Engineer: The target is a discoidin domain-containing protein from Subdoligranulum.

Target sequence: MGLMSVGGTGGGQYKNLVPPLTSTSQNGYKVTASSYRYTENDVVKAFDGETDNAAWGIGSDYTDRIFVNSSNTNQSITVELPQAKEVRMVVILYTSPARQGVGRAASISVSGSNDGSRYTPLDGAAATTGVFMRSKGDTTKYKYYKIDMTRESEFIGIIELMLLGK

Starting minibinder: MTLEEMINDPKYKEVGEDLKKVKDAFSELEGYRELVEKHLDEAIDKAVKKGYKNPHKLPVMIIVELIESLSKIPN

The two are predicted to dock like this:
Amino acid sequence: MGLMSVGGTGGGQYKNLVPPLTSTSQNGYKVTASSYRYTENDVVKAFDGETDNAAWGIGSDYTDRIFVNSSNTNQSITVELPQAKEVRMVVILYTSPARQGVGRAASISVSGSNDGSRYTPLDGAAATTGVFMRSKGDTTKYKYYKIDMTRESEFIGIIELMLLGK
Amino acid sequence: MTLEEMINDPKYKEVGEDLKKVKDAFSELEGYRELVEKHLDEAIDKAVKKGYKNPHKLPVMIIVELIESLSKIPN
């Protein structure tokens, strides 16, 4: 199930819509990134269910347990769901800021699509550079969600990216 | 530390105001209003105890603690 597996099947509750993944295409889920540093830093590492970053967040950009993008590159991550869902919030857990050169995004935005090509910006705002909050009245269900990130360091390091919805 | 304490502490005021935005957003999710109000201060306390005292990173870590706490509550 997703990272938030308890109580998520009843009506009215929101949960992480993406279960832990071991590959970029699995059971109708597909995750893609516009860039990644090394093969072991590919996008699946942002969806593998690992949220404990004590070993990751101390400034090692060599770790094979997190997603890391290409040097000096803004970043896009796209998530395809098996069916259209209403994502309400996107949560990004970044690496610790103590590691030189690997950090958070400076800003994030989120868009949705039902054909994988034409994306509509979600109505909402980033509460922080790790949390996008969709506006209450924007309820359109999308099969594809794209998260765009601008950099402030040489690299963006992501431990886990979560789509909260129903 | 509670959200009110953060907002009233000059060191954490900006972080506390950002967390209020997150609290308000979670409160709009169906079924989450009372749970968020009940558990957010615990999530703040847990994140601070784990040593994430950097003001720029603290809000994300608090949100992770909150999500983990809420996922343990039976439906």

Analyst: All the structures and binding effects here are computed, not measured, and may be mistaken.

Engineer: The first step changes the binder's Glu68 to Asp. What happens?

Analyst: It is predicted to be harmless, and the starting design remains the reference, our best so far. Neither acidic side chain makes lasting contact from this spot in helix 4. Elsewhere, binder Tyr32 gains contact with target Gln13, and binder Met61 with target Trp56, to no evident advantage.

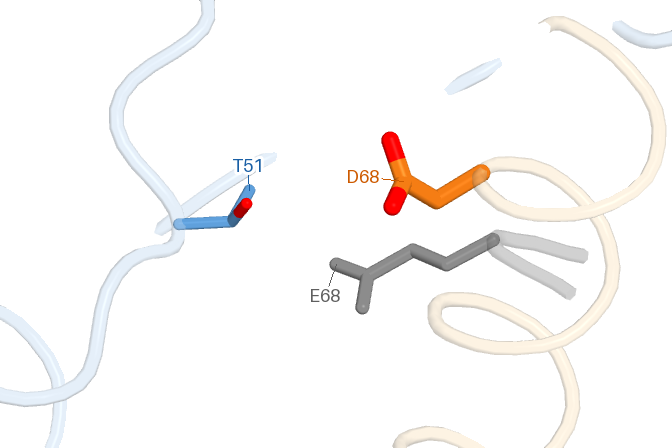
Glu68 to Asp near target Thr51, with the old side chain gray, the new one orange and the target residue blue. Throughout, dashed lines are the polar contacts of just the one model drawn; the text counts only contacts that most of the models share.

Engineer: What about Phe26 to Trp, in helix 2?

Analyst: Predicted affinity is lower. Phe26 rests against the target's hydrophobic strand residues Met89 and Leu164, whereas the Trp variant cannot be placed reliably. The larger ring may not fit that space.

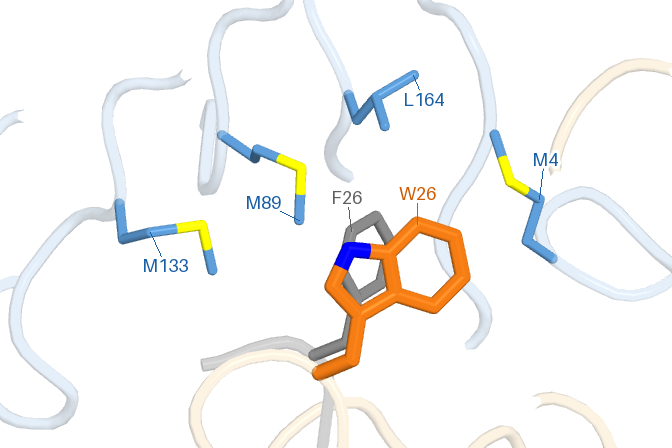
Phe26 to Trp, with target Met4, Met89, Met133 and Leu164.

Engineer: And Asp18 to Leu, in the same helix?

Analyst: The predicted effect is neutral. Asp18 only grazes target Thr128, while Leu settles against it and the binder shifts. A nonpolar side chain can suit threonine's methyl group, but this contact is not enough to replace the reference.

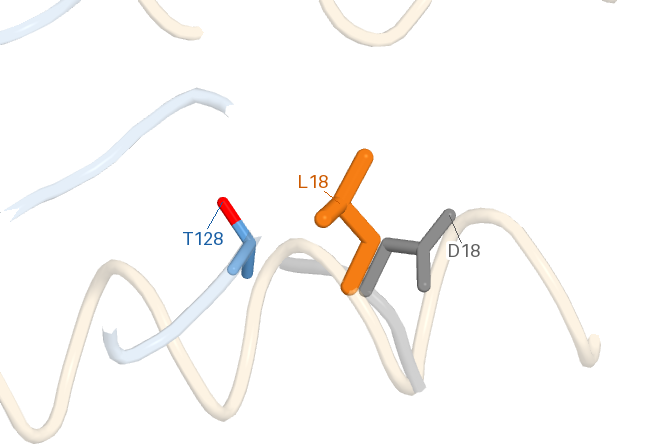
Asp18 to Leu beside target Thr128, with the old binder overlaid on the new pose.

Engineer: Suppose Glu28 to Arg, Glu30 to Gln and Ile73 to Phe come together?

Analyst: That makes a poorer predicted binder. In the reference, Glu28 in helix 2 brushes target Lys136, loop residue Glu30 skims target Gly12 and Tyr14, and loop residue Ile73 has no regular partner. The variant's placement is uncertain. Putting a positive charge near Lys136 could be unfavorable, but no mutation can be singled out.

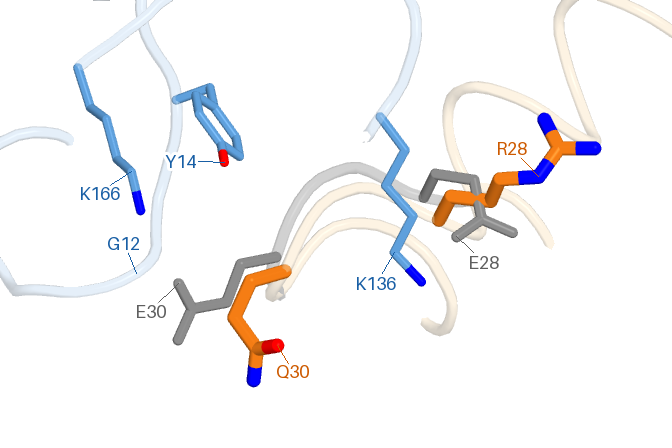
Glu30 to Gln and Glu28 to Arg overlaid on the earlier pose, with target Gly12, Tyr14, Lys136 and Lys166.

Engineer: How do Leu29 to Tyr, Glu68 to Ser and Lys72 to Phe fare?

Analyst: Together they are predicted to be harmful, and no dependable binding position emerges. Of the original residues, only Leu29 steadily engages the target, reaching Tyr14 and Arg88 from a loop. A bulkier, more polar Tyr might fit badly there, although the other mutations could also matter.

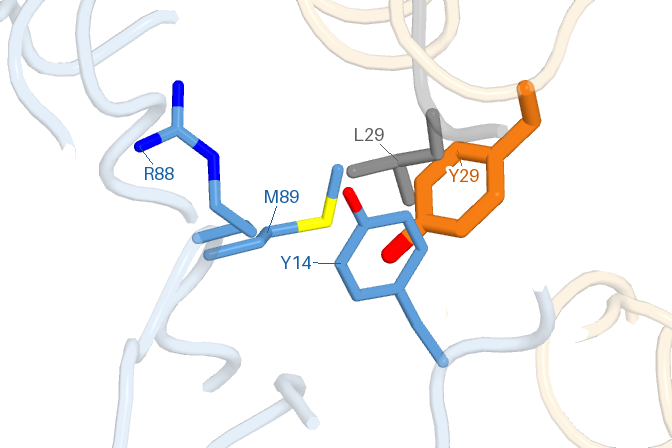
Leu29 to Tyr overlaid on the earlier pose, with target Tyr14, Arg88 and Met89.

Engineer: What comes of Asp18 to Pro, Glu30 to Asp and Met61 to Leu?

Analyst: Predicted affinity is about the same, so the reference stands. All stay marginal: Pro18 grazes target Thr128, Asp30 grazes target Tyr14, and Leu61 in helix 4 just reaches target Asn53, where Met had no steady partner. The binder shifts, and its Val60 leaves target Leu93 without a net penalty.

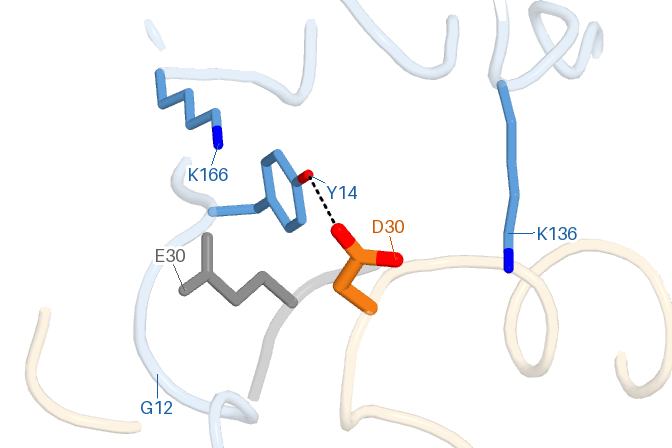
Glu30 to Asp, with target Gly12, Tyr14, Lys136 and Lys166.

Engineer: And Ile67 to Leu, in helix 4?

Analyst: This is predicted to be harmless, but it is not kept. Ile67 lies against target Leu164, and Leu retains that contact while adding target Met162. The hydrophobic patch seems to accept either shape.

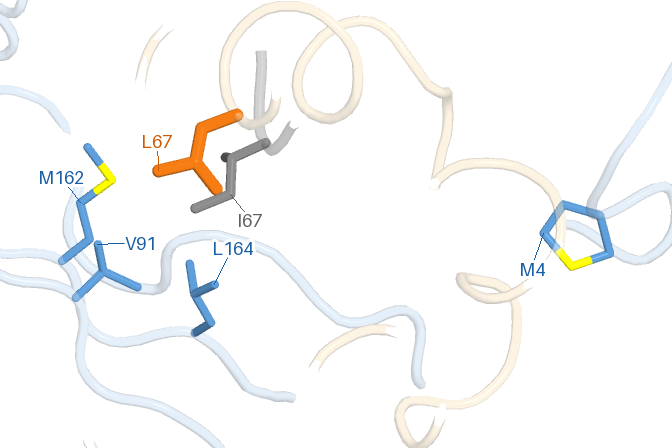
Ile67 to Leu, with target Met4, Val91, Met162 and Leu164.

Engineer: What does Lys57 to Gln do in that helix?

Analyst: The predicted effect is strongly positive, and this becomes the reference. Lys57 has no lasting target contact, whereas Gln leans against Pro97 in a target loop. The binder shifts, and its His56 now rests against target Arg104 and hydrogen-bonds to both Arg104 and Glu152, while binder Val60 leaves target Leu93. Removing a positive charge may ease the approach to Arg104, so some of the benefit could come through a neighboring residue.

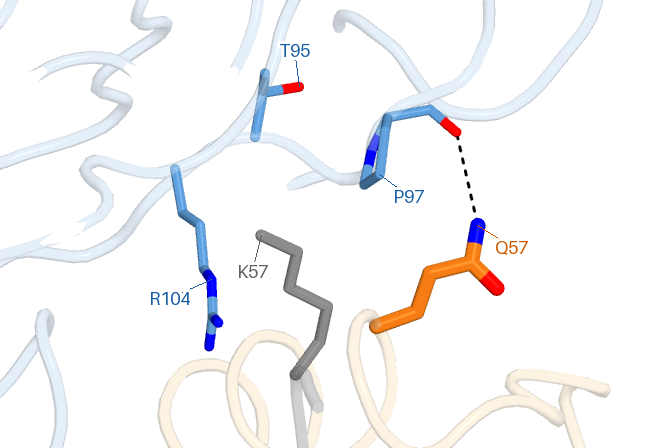
Lys57 to Gln, with target Thr95, Pro97 and Arg104.

Engineer: With Gln57 carried forward, what about Asp18 to Glu?

Analyst: Predicted affinity is much lower. Asp18 skims target Ala127 and Thr128, and the longer Glu makes fuller contact with Thr128. As the binder moves, its Leu29 gains target Arg88, but His56 loses its hydrogen bonds to target Arg104 and Glu152, and binder Val60 also parts from Arg104. Those distant losses plausibly outweigh the local gain.

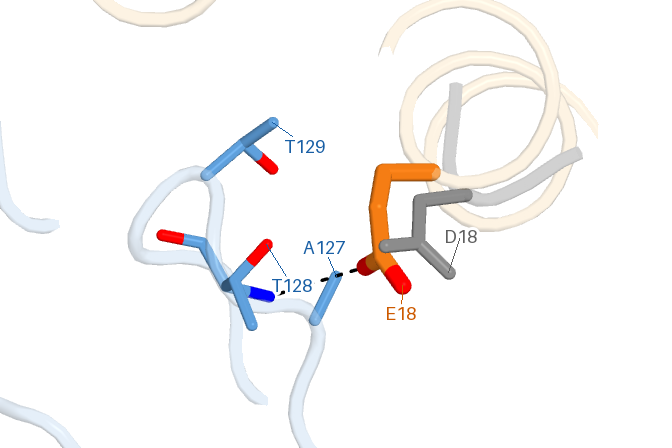
Asp18 to Glu, with target Ala127, Thr128 and Thr129.

Engineer: And Asn75 to Gln, at the tip of the binder's tail?

Analyst: It gives a far poorer predicted binder. Asn75 touches target Met1, while Gln finds no steady partner. In the shifted pose, binder Leu29 gains target Met133, but Gln57 leaves target Pro97, and His56 loses its packing with target Arg104 and its hydrogen bond to Glu152. Again, the cost may lie in disturbing helix 4.

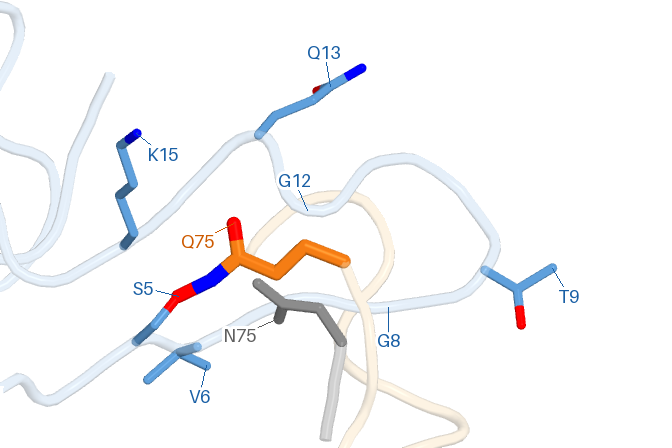
Asn75 to Gln, with target residues including Ser5, Val6, Gln13 and Lys15.

Engineer: What if a step combines His56 to Gln, Lys72 to Leu and Asn75 to Gln?

Analyst: Predicted affinity is much higher, and all three join Gln57 in the new reference. Where Lys72 has no regular partner, Leu72 lies against target Tyr14 and forms a backbone-to-backbone hydrogen bond with target Asn16. Position 56 trades target Arg104 and Glu152 for Pro97, which Gln57 relinquishes. Position 75 exchanges target Met1 for a faint touch on Ser5.

With the accompanying shift, binder Lys21 meets target Thr128, Leu29 meets target Met133, and Tyr32 hydrogen-bonds to the backbone of target Gly12. Binder Val22 and Ala25 leave target Val131 and Met133, respectively. Leucine against an aromatic ring could anchor the tail, but its contribution is not isolated. Gln75 alone is predicted to be harmful, so the gain appears to need at least one of its companions.

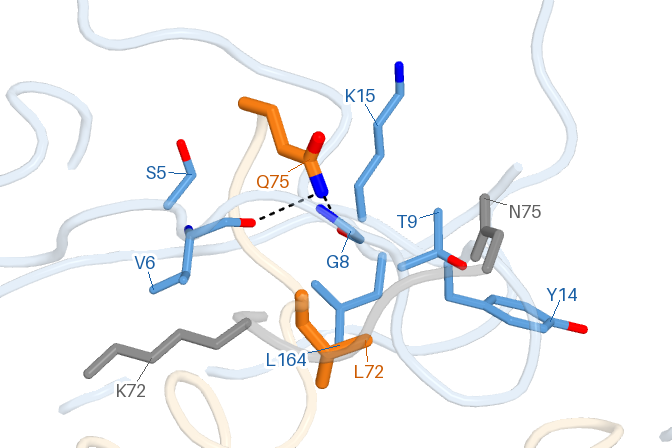
Asn75 to Gln and Lys72 to Leu near target Ser5, Tyr14, Lys15 and Leu164, with the old binder overlaid on the new pose.

Engineer: On that reference, what does Glu28 to Arg do alone?

Analyst: The predicted effect is strongly negative. Either side chain only brushes target Met133, so local contacts do not explain it. The binder does move, separating Gln56 from target Pro97 and Leu72 from target Tyr14 and Asn16. The charge reversal may favor a different seating.

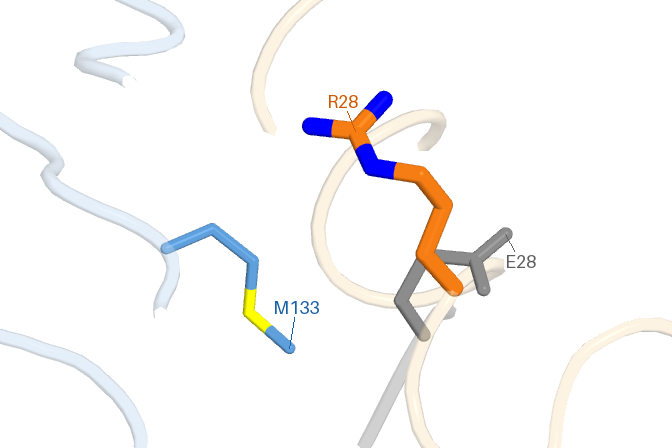
Glu28 to Arg beside target Met133.

Engineer: How about Leu70 to Ile, in helix 4?

Analyst: It is predicted to be harmful. Leu70 has no persistent target contact, and Ile scarcely reaches target Gly10. In the shifted pose, binder Val22, Leu29 and Tyr32 gain target Val131, Arg88 and Gly10, respectively. However, Lys21 leaves target Thr128, Gln56 leaves target Pro97, and Tyr32 loses its hydrogen bond to target Gly12. Isoleucine branches close to the backbone and suits helices less well, which might cause the rearrangement.

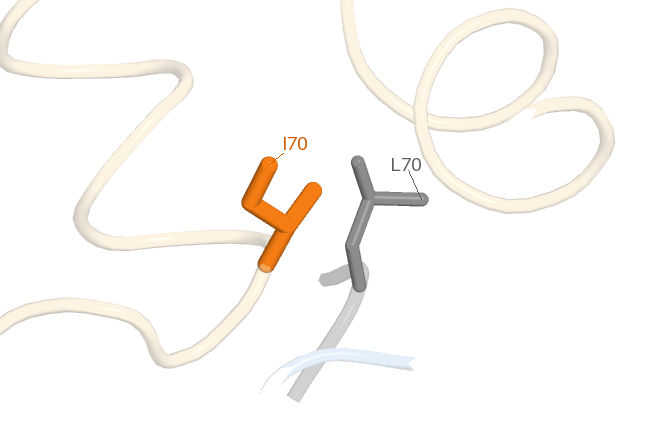
Leu70 to Ile, with no target residue near enough to be drawn.

Engineer: What follows from Lys21 to Ser, Val64 to Ala and Leu72 to Arg?

Analyst: Predicted affinity is lower, and the binder adopts a different pose. Position 21 in helix 2 moves from target Thr128 to Tyr14, with Ser hydrogen-bonding to the target backbone at Gln13 and Tyr14. In helix 4, Val64's contact with target Thr51 gives way to Ala grazing target Val131. Arg72 keeps none of Leu's hold on target Tyr14 and Asn16. Losing nonpolar surface at 64 and 72 is a plausible cause, though the effects cannot be separated.

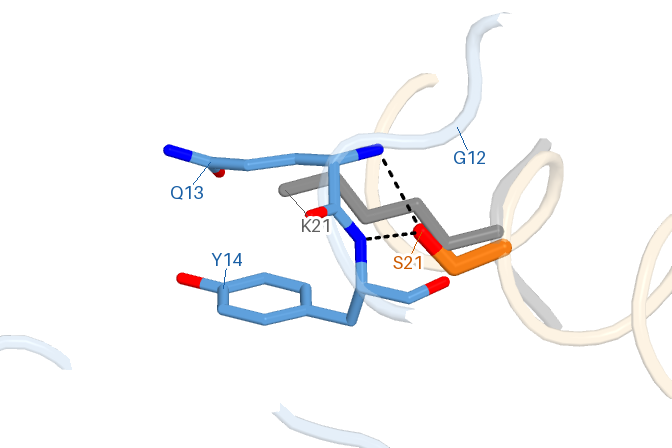
Lys21 to Ser near target Gly12, Gln13 and Tyr14, with the old binder overlaid on the new pose.

Engineer: And Glu28 to Tyr, Leu29 to Ala and Ile73 to Met?

Analyst: The result is a much poorer predicted binder, with no trustworthy placement. In the reference, Leu29 nestles among target Tyr14, Met89 and Met133, Ile73 meets target Met162, and Glu28 just skims target Met133. Alanine would probably leave a gap in that hydrophobic cluster, but the other mutations may contribute.

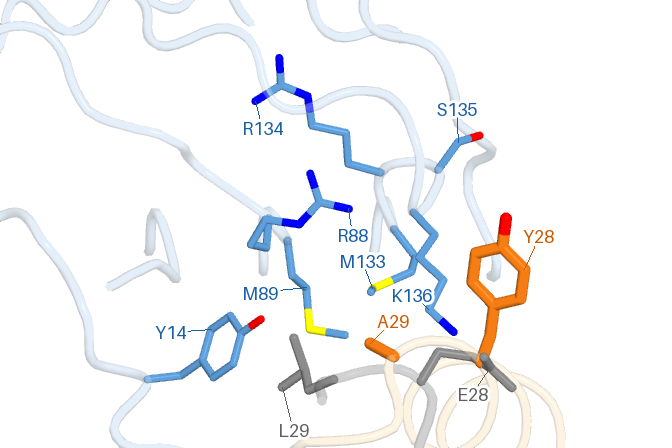
Leu29 to Ala and Glu28 to Tyr overlaid on the earlier pose, with target residues including Tyr14, Met89, Met133 and Lys136.

Engineer: Which design comes out best overall?

Analyst: The one carrying His56 to Gln, Lys57 to Gln, Lys72 to Leu and Asn75 to Gln. Its predicted affinity is far higher than the starting design's, and its interface is modelled with confidence.

Final sequence: MTLEEMINDPKYKEVGEDLKKVKDAFSELEGYRELVEKHLDEAIDKAVKKGYKNPQQLPVMIIVELIESLSLIPQ

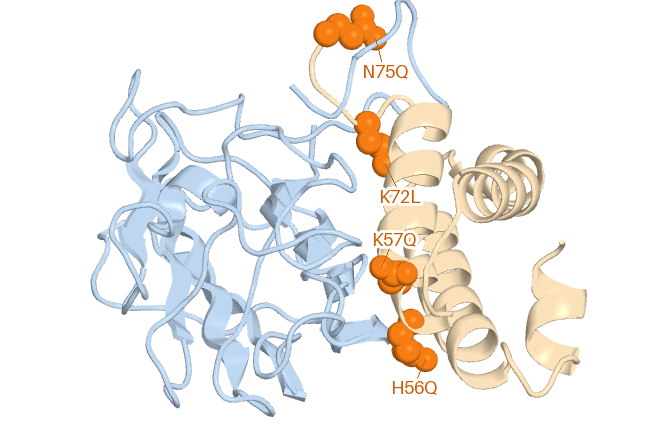
The whole final complex, with the target pale blue, the binder pale orange and side chains that differ from the start as orange spheres.

Engineer: So what does this target want from a binder?

Analyst: The predictions favor hydrophobic side chains over the target's strands: binder Phe26 and Leu29 at Met89, Val60 and Ile63 at Leu93, and Ile67 and Ile73 at Met162. Leu also serves at 67 in the starting design.

Along the target's N-terminal stretch, they favor binder Tyr32, whose ring covers Gly11, Gly12 and Tyr14 while it hydrogen-bonds to the target backbone, with binder Leu35 alongside. A nonpolar tail also suits this region, with binder Leu72 at Tyr14 and Pro74 at Asn16. Neutral, polar Gln at binder positions 56 and 57 is favored near target Pro97, and binder Lys21 and Val64 meet target Thr128 and Thr51. Many of these preferences rest on modelled contacts or combined mutations only.

The predictions argue against Trp at 26, Arg at 28 and Ile at 70, and less directly against replacing Leu29 or putting a charge back at 72. Even conservative changes, such as Glu at 18 or Gln at 75 alone, can carry a large predicted cost, so an added contact is worth judging by what happens across the whole interface.